Designing a minibinder against DedD

The target was the cell division protein DedD from Bacillales.

Target sequence: MYKHRITIGRSIPLRKSWDEYFMDIADVVATRSTCNKLAVGCVIVLDKMIVSTGYNGSIHGHEHCKDVGCLINDEGRCIRTIHAEQNAIIHAKRDEIMGATAYVTHEPCETCSKLLNQAGIKRIVFRHRYKNDRNKVFLEGVEVVQIGSS

Starting binder sequence: DSDVSVIFAFTKWIFMNFDLSPEDRAKLKRLASEFAKAAKEKYAQGDYEVAYSPPFNEYLNFIKEVMKKYQ

Predicted complex (target, then binder):
């Protein structure tokens, strides 16, 4: 949604930064999530071009959530569905991921962080933080940015 | 289960993007299966910290080798 208003004393529309722009798109992607407890969206961008998107859900739609319901671990992360990050990666070629930025509505878990790094993602931007700093060890060589946290 | 699905999805992505030898493909499938087994055992014990498990570390180390070897 384009956010600017005409009010007395304000005549210039606010132009979003690229990070705000792509993170808002990741928020929209998250609205397609099949998880009722936590909606996560991911957008992979290279050279300002969206190369892939993903939201959390099972490979076969609702199958895993239906089997045992949504499970949230102690860190607030759903552990039953495929993560948005992996759904975004699986639909992109290596050339499109190497050096790319991953915009994720929520901080990636340790497993996904390790895999994003291995796939060649060089920058991760997220909005909502889950927990402690152990994840930073797995993201060595990757720039990590949190936006819109408050 | 989500970590299991993530590992098999990432393994598929490797197969789609790297032309592994039959031996390397078989080894990656085995390591992914070993991780999946270990993850299910940890979940049964109420332990969800599978990212630190030895089978996952072994899987990642092999992925590093593959990505370097097939560059």

All structures and binding effects here were computed, and only experiments could confirm them.

The first design combined D3Y and A51Q. Binder Asp3, in helix 1, had hydrogen bonded to target Thr111, while the binder's loop residue Ala51 lay against target Glu110 and bonded through its backbone to target Lys114. The model indicated that the pair weakened the interface. No reliable bound arrangement emerged. The larger side chains may have crowded these sites, but neither could be blamed alone. The starting sequence remained the working design.

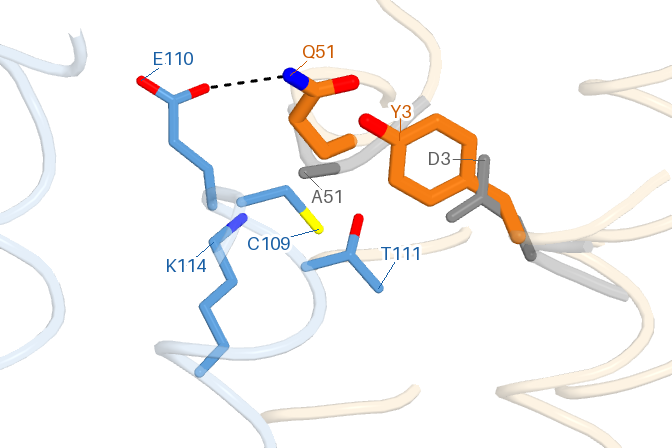
D3Y and A51Q near target Glu110, Thr111 and Lys114, with old side chains in gray, new ones in orange and target residues in blue. These views use one predicted model apiece and draw its polar contacts as dashes; the discussion ignores those that don't recur across predictions.

The mutation V6R replaced a helix 1 valine that touched target His83, Gln86 and Cys112. The predicted affinity with V6R trailed that of the working design. The binder could not be placed with confidence, perhaps because a long, charged arginine fitted poorly into the space left by a compact, nonpolar side chain.

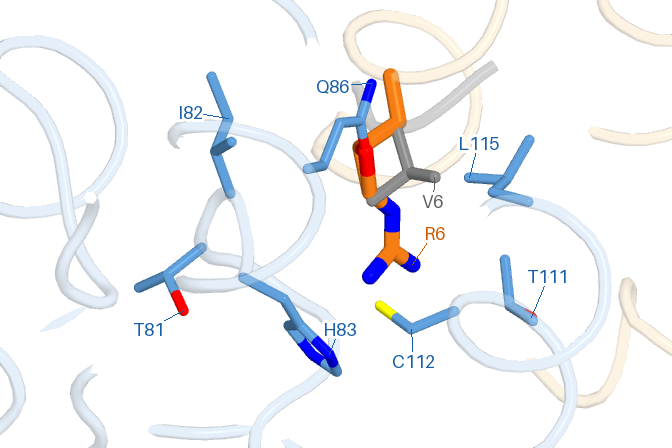
V6R among target His83, Gln86, Cys112 and their neighbors.

F56Y added a hydroxyl to a helix 3 phenylalanine that rested on target Thr111, Lys114 and Leu115. In this variant, computed affinity decreased relative to the working design. The complex was too uncertain to read contacts from. A hydroxyl is costly to bury without a hydrogen bond partner, and this patch may have offered neither a partner nor the room.

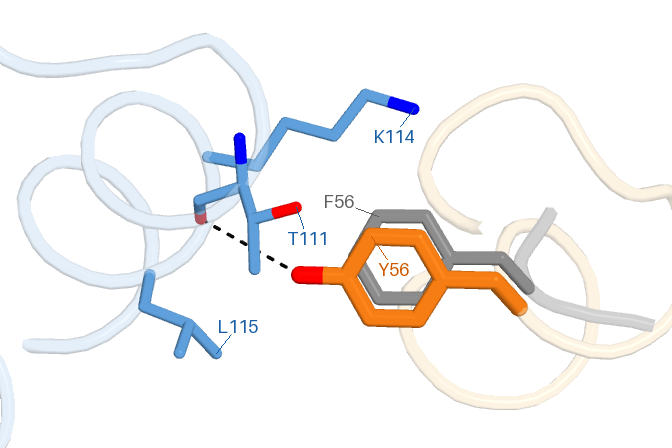
F56Y beside target Thr111, Lys114 and Leu115.

The next design paired V6A, shortening the valine beside target His83, Gln86 and Cys112, with A32R, at a helix 2 position that had no consistent target contact. According to the model, these mutations greatly strengthened the interface, and both entered the working design. Binder Ala6 touched only target Gln86, and binder Arg32 found no lasting partner. Binder Ile7 now reached target Leu115, while binder Ser5 left target Ile82. A smaller residue at position 6 may have let helix 1 settle more comfortably, although the two mutations were not tested separately.

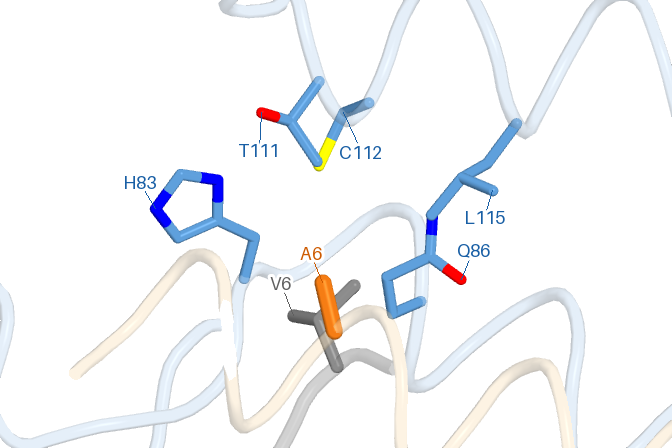
V6A among target His83, Gln86, Thr111, Cys112 and Leu115.

D3I and A9E both altered helix 1. Binder Asp3 had leaned on target Thr111 and hydrogen bonded to it, and binder Ala9 had grazed target Ile90. The affinity predicted for the pair fell far behind that of the working design. No dependable structure of the complex was obtained. Isoleucine could not supply the aspartate's hydrogen bond, and glutamate may have brought a charge against a nonpolar surface, so either mutation could have been responsible.

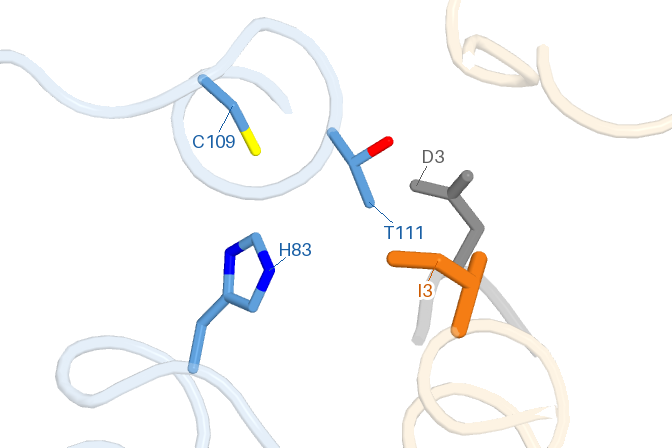
D3I near target His83, Cys109 and Thr111.

A51K lengthened the loop alanine, which at this stage touched target Glu110 and Phe138 and made a backbone hydrogen bond to target Lys114. With lysine on the binder, modelled affinity decreased sharply relative to the working design. Of those contacts, the lysine kept only the one with Glu110. Binder Met67 gained target Ala119, but binder Phe56 and Leu60 came away from target Leu115 and Gln118, respectively, and binder Asn57 lost its hydrogen bond to target Lys114. A positive charge beside a glutamate could have been attractive, yet no salt bridge appeared, and the added length probably disturbed the seating of helix 3.

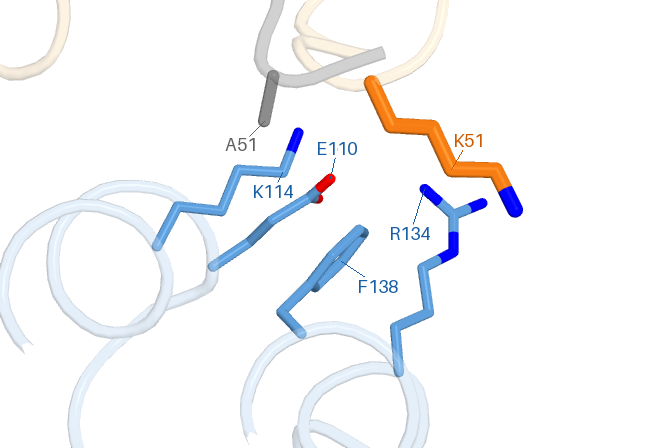
A51K near target Glu110, Lys114, Arg134 and Phe138, with the old binder laid onto the new pose.

A51E put the opposite charge in place of the same alanine, next to target Glu110, Lys114 and Phe138. The model reported a much weaker interface. The backbone bond to Lys114 survived, but the new glutamate lay against the like charge of Glu110. Binder Phe56 again lost target Leu115, and binder Asn57 its bond to target Lys114, though binder Tyr70 gained a backbone bond to target Arg94. Since both charges fared badly, size was the likelier shared problem, with repulsion a possible extra cost here.

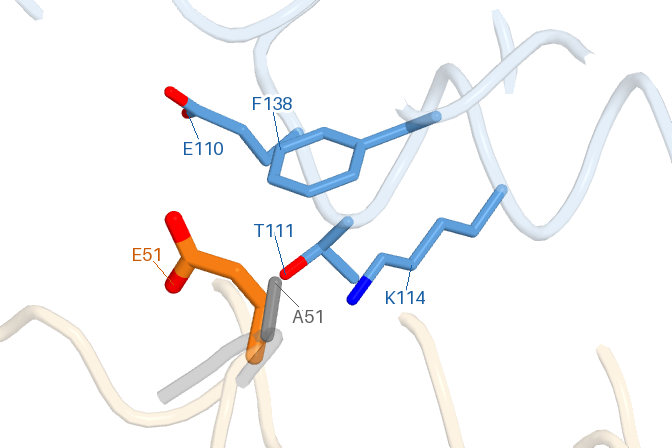
A51E beside target Glu110, Thr111, Lys114 and Phe138.

K12L exchanged a helix 1 lysine that lay against target Ile90. The predicted affinity conferred by K12L exceeded that of the working design, and the mutation was carried forward. The leucine made only light contact with target Val68 and Leu71. Elsewhere, binder Ala51 gained target Thr111, binder Glu49 lost its salt bridge to target Arg134, and binder Tyr52 left target Arg134 and Phe138. An uncharged side chain may have suited the nonpolar surroundings of position 12, but the contacts alone did not clearly explain the gain.

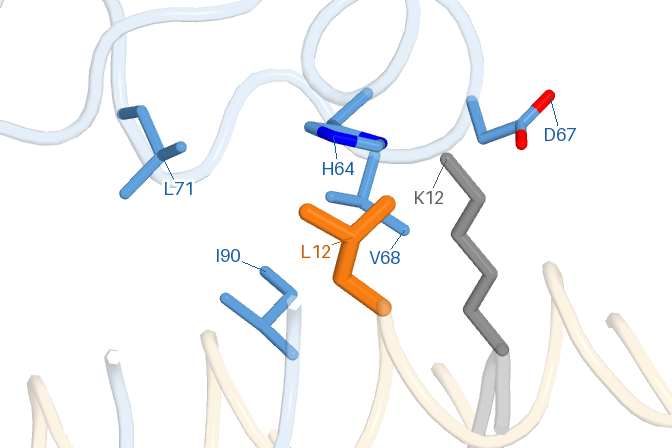
K12L near target Val68, Leu71 and Ile90.

Another design joined D3L, at the aspartate that touched and hydrogen bonded to target Thr111, with I63E, at a helix 3 isoleucine resting on target Gln118. Computed affinity for this variant dropped far below that of the working design, and its placement on the target was unresolved. Like the earlier replacements of binder Asp3, this one removed a short polar group from beside Thr111. The pattern suggested that the aspartate mattered, although each replacement had come with a second mutation.

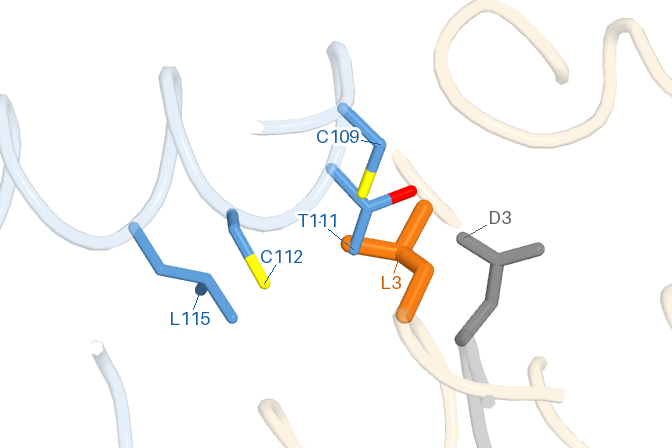
D3L near target Cys109, Thr111, Cys112 and Leu115, with the variant laid onto the earlier design's pose.

Q71T changed the binder's C-terminal glutamine, which only brushed target Arg94. In the model, the interface stayed about as strong as before, and the working design was retained. Threonine brushed the same arginine. A chain end so lightly engaged probably had little reason to prefer one neutral polar residue over another.

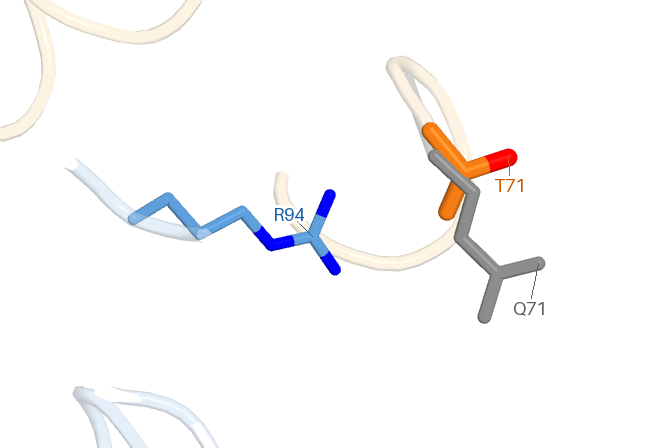
Q71T beside target Arg94.

At the other end of the binder, S2D replaced a loop serine in contact with target His83. The expected affinity with S2D roughly equalled that of the working design, so the serine stayed. Aspartate made only faint contact with the histidine, which suggested that this edge of the interface contributed little.

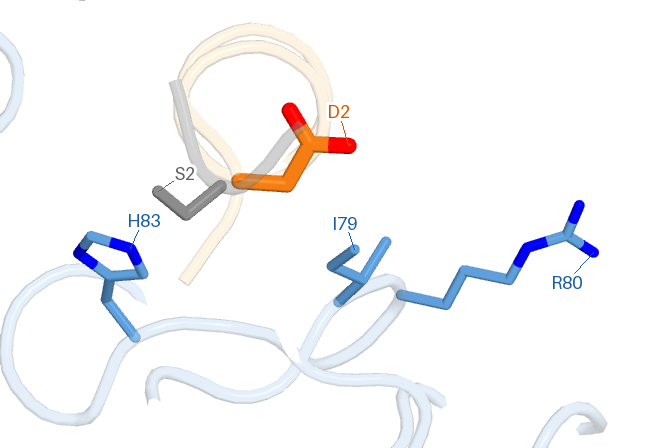
S2D near target Ile79, Arg80 and His83.

I63S and Q71R were then made together. Binder Ile63 had rested on target Gln118, and binder Gln71 had grazed target Arg94. Predicted affinity increased relative to the working design, which took on both mutations. Each new side chain made only slight contact with its predecessor's partner, and binder Lys64 eased away from Gln118. However, binder Asn17 and Tyr70 gained backbone hydrogen bonds to target Arg94, and binder Arg32 formed a salt bridge with target Asp74. The benefit may therefore have come from small adjustments across the interface, and it could not be assigned to either mutation alone.

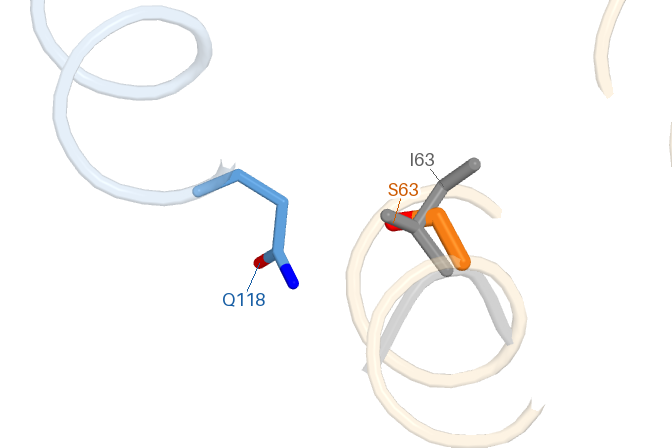
I63S beside target Gln118.

L60S shortened a helix 3 leucine that lay across target Lys114 and Gln118. The model found the interface greatly weakened. Serine hydrogen bonded to Gln118, but the binder shifted, and its Phe8 lost target Asn73, Asp74 and Ile79. New contacts from binder Ile7, Ala51 and Tyr52 did not compensate. Lysine and glutamine have nonpolar stems beneath their polar tips, and covering those stems with leucine was probably worth more than the added hydrogen bond.

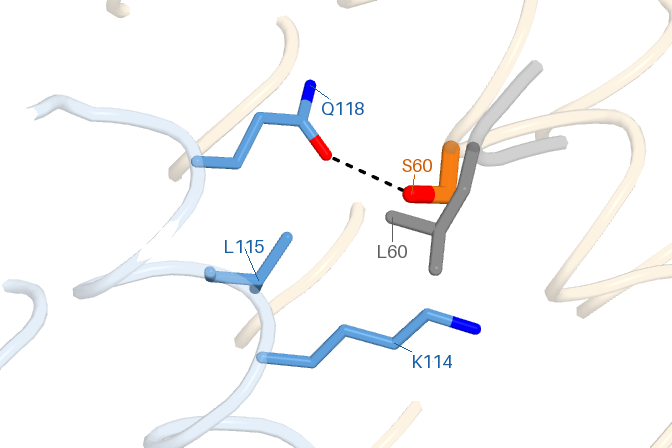
L60S near target Lys114, Leu115 and Gln118.

N17Y replaced a helix 1 asparagine that lay against target Arg94, bonding to it through its own backbone and also to the arginine's backbone. The computed affinity conferred by N17Y trailed that of the working design by a wide margin. Tyrosine spread over target Ala92, Lys93 and Arg94 and kept the first bond, but lost the one to the target's backbone. Binder Phe8 also left target Ile72 and Asp74, and binder Ala9 left target Leu71. The short amide seemed to provide a precise polar fit that a broad ring could not reproduce.

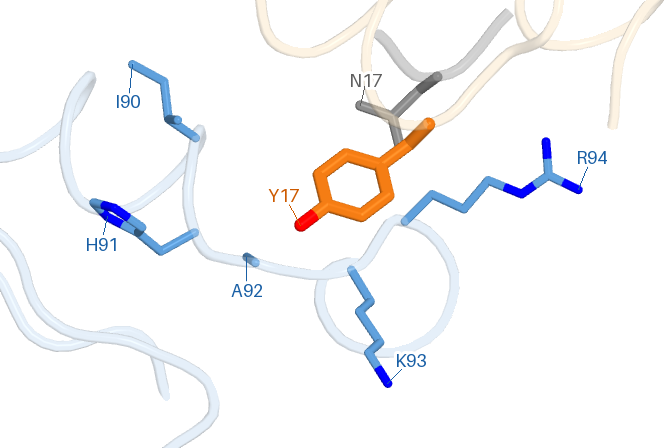
N17Y along target residues Ile90 to Arg94.

A6L was combined with F56I. Binder Ala6 had touched target Gln86, and binder Phe56 had covered target Thr111, Lys114 and Leu115. For this variant, modelled affinity decreased steeply relative to the working design, and no trustworthy binding mode was found. Leucine may have overfilled position 6, as arginine seemed to, while branched isoleucine may have been a poor substitute for a flat ring. The two effects could not be separated.

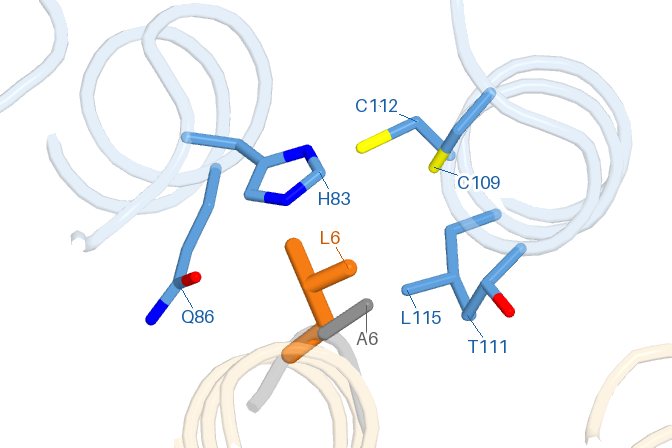
A6L among target His83, Gln86, Cys112 and their neighbors.

K64L changed a helix 3 lysine that by now only skimmed target Gln118. The model judged that the mutation weakened the interface substantially. Leucine settled against Gln118, binder Tyr52 reached target Phe138, and binder Asn57 and Leu60 gained hydrogen bonds to target Lys114 and Gln118, respectively. Meanwhile, binder Phe8 lost target Ile72, Asn73 and Asp74. A closer fit along helix 3 may have come at the expense of helix 1.

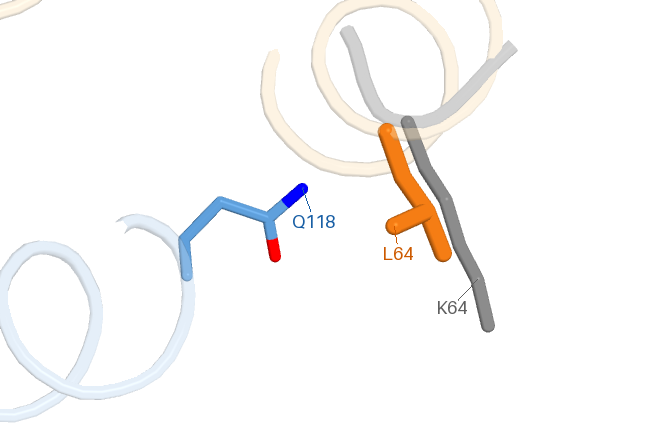
K64L beside target Gln118.

S2E and F10Y altered the loop serine that lightly touched target His83 and a helix 1 phenylalanine set against target Leu115, Gln118 and Ala119. Their predicted affinity fell far short of the working design's. Glutamate met His83 and hydrogen bonded to it, while tyrosine kept Leu115 and Gln118 and bonded to the backbone of Ala119. Despite some gains elsewhere, binder Asp3 and Ala9 lost their packing against target Thr111 and Ile90, respectively, and binder Asn17 lost its backbone bond to target Arg94. Since an acidic residue had been tolerated at position 2, the added hydroxyl was the likelier cause, though it was not tested alone.

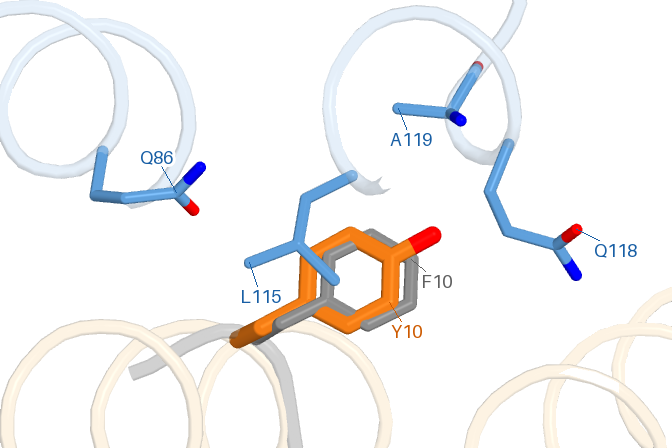
F10Y near target Gln86, Leu115, Gln118 and Ala119.

The best design overall carried V6A, K12L, A32R, I63S and Q71R. It was predicted to bind far better than the starting sequence, and its interface was modelled with confidence.

Final binder sequence: DSDVSAIFAFTLWIFMNFDLSPEDRAKLKRLRSEFAKAAKEKYAQGDYEVAYSPPFNEYLNFSKEVMKKYR

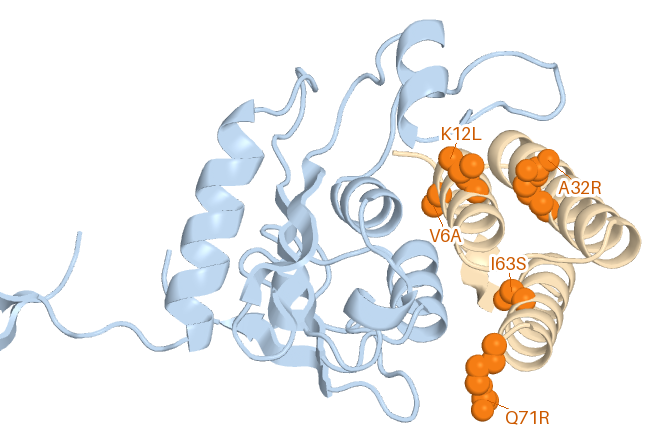
The whole final complex, with the target in pale blue, the binder in pale orange and the side chains that differ from the start as orange spheres.

Taken together, the predictions favored an interface carried by binder helices 1 and 3 and the loop around position 51. They favored alanine at binder position 6, facing target Gln86, and at position 51, facing target Glu110 and Lys114. Short hydrogen bonding side chains suited binder position 17, an asparagine against target Arg94, and probably position 3, an aspartate against target Thr111. Nonpolar side chains were preferred over the target helix bearing Lys114, Leu115 and Gln118, supplied by binder Phe10, Phe56 and Leu60, and leucine was preferred to lysine at binder position 12, near target Leu71.

Binder Trp13, which lay against target Ile89, Ile90 and Ile97, and binder Phe8, on the target loop around Ile72, also appeared to carry the interface, although neither was varied. Binder Arg32, Ser63 and Arg71 belonged to favored pairs of mutations, while positions 2 and 71 tolerated modest polar changes. The predictions argued against bulk at binder positions 6, 17 and 51, a hydroxyl on the ring at 56 and probably at 10, serine at 60 and leucine at 64. They also warned against judging a mutation by its new local contacts when it loosened the binder's hold elsewhere.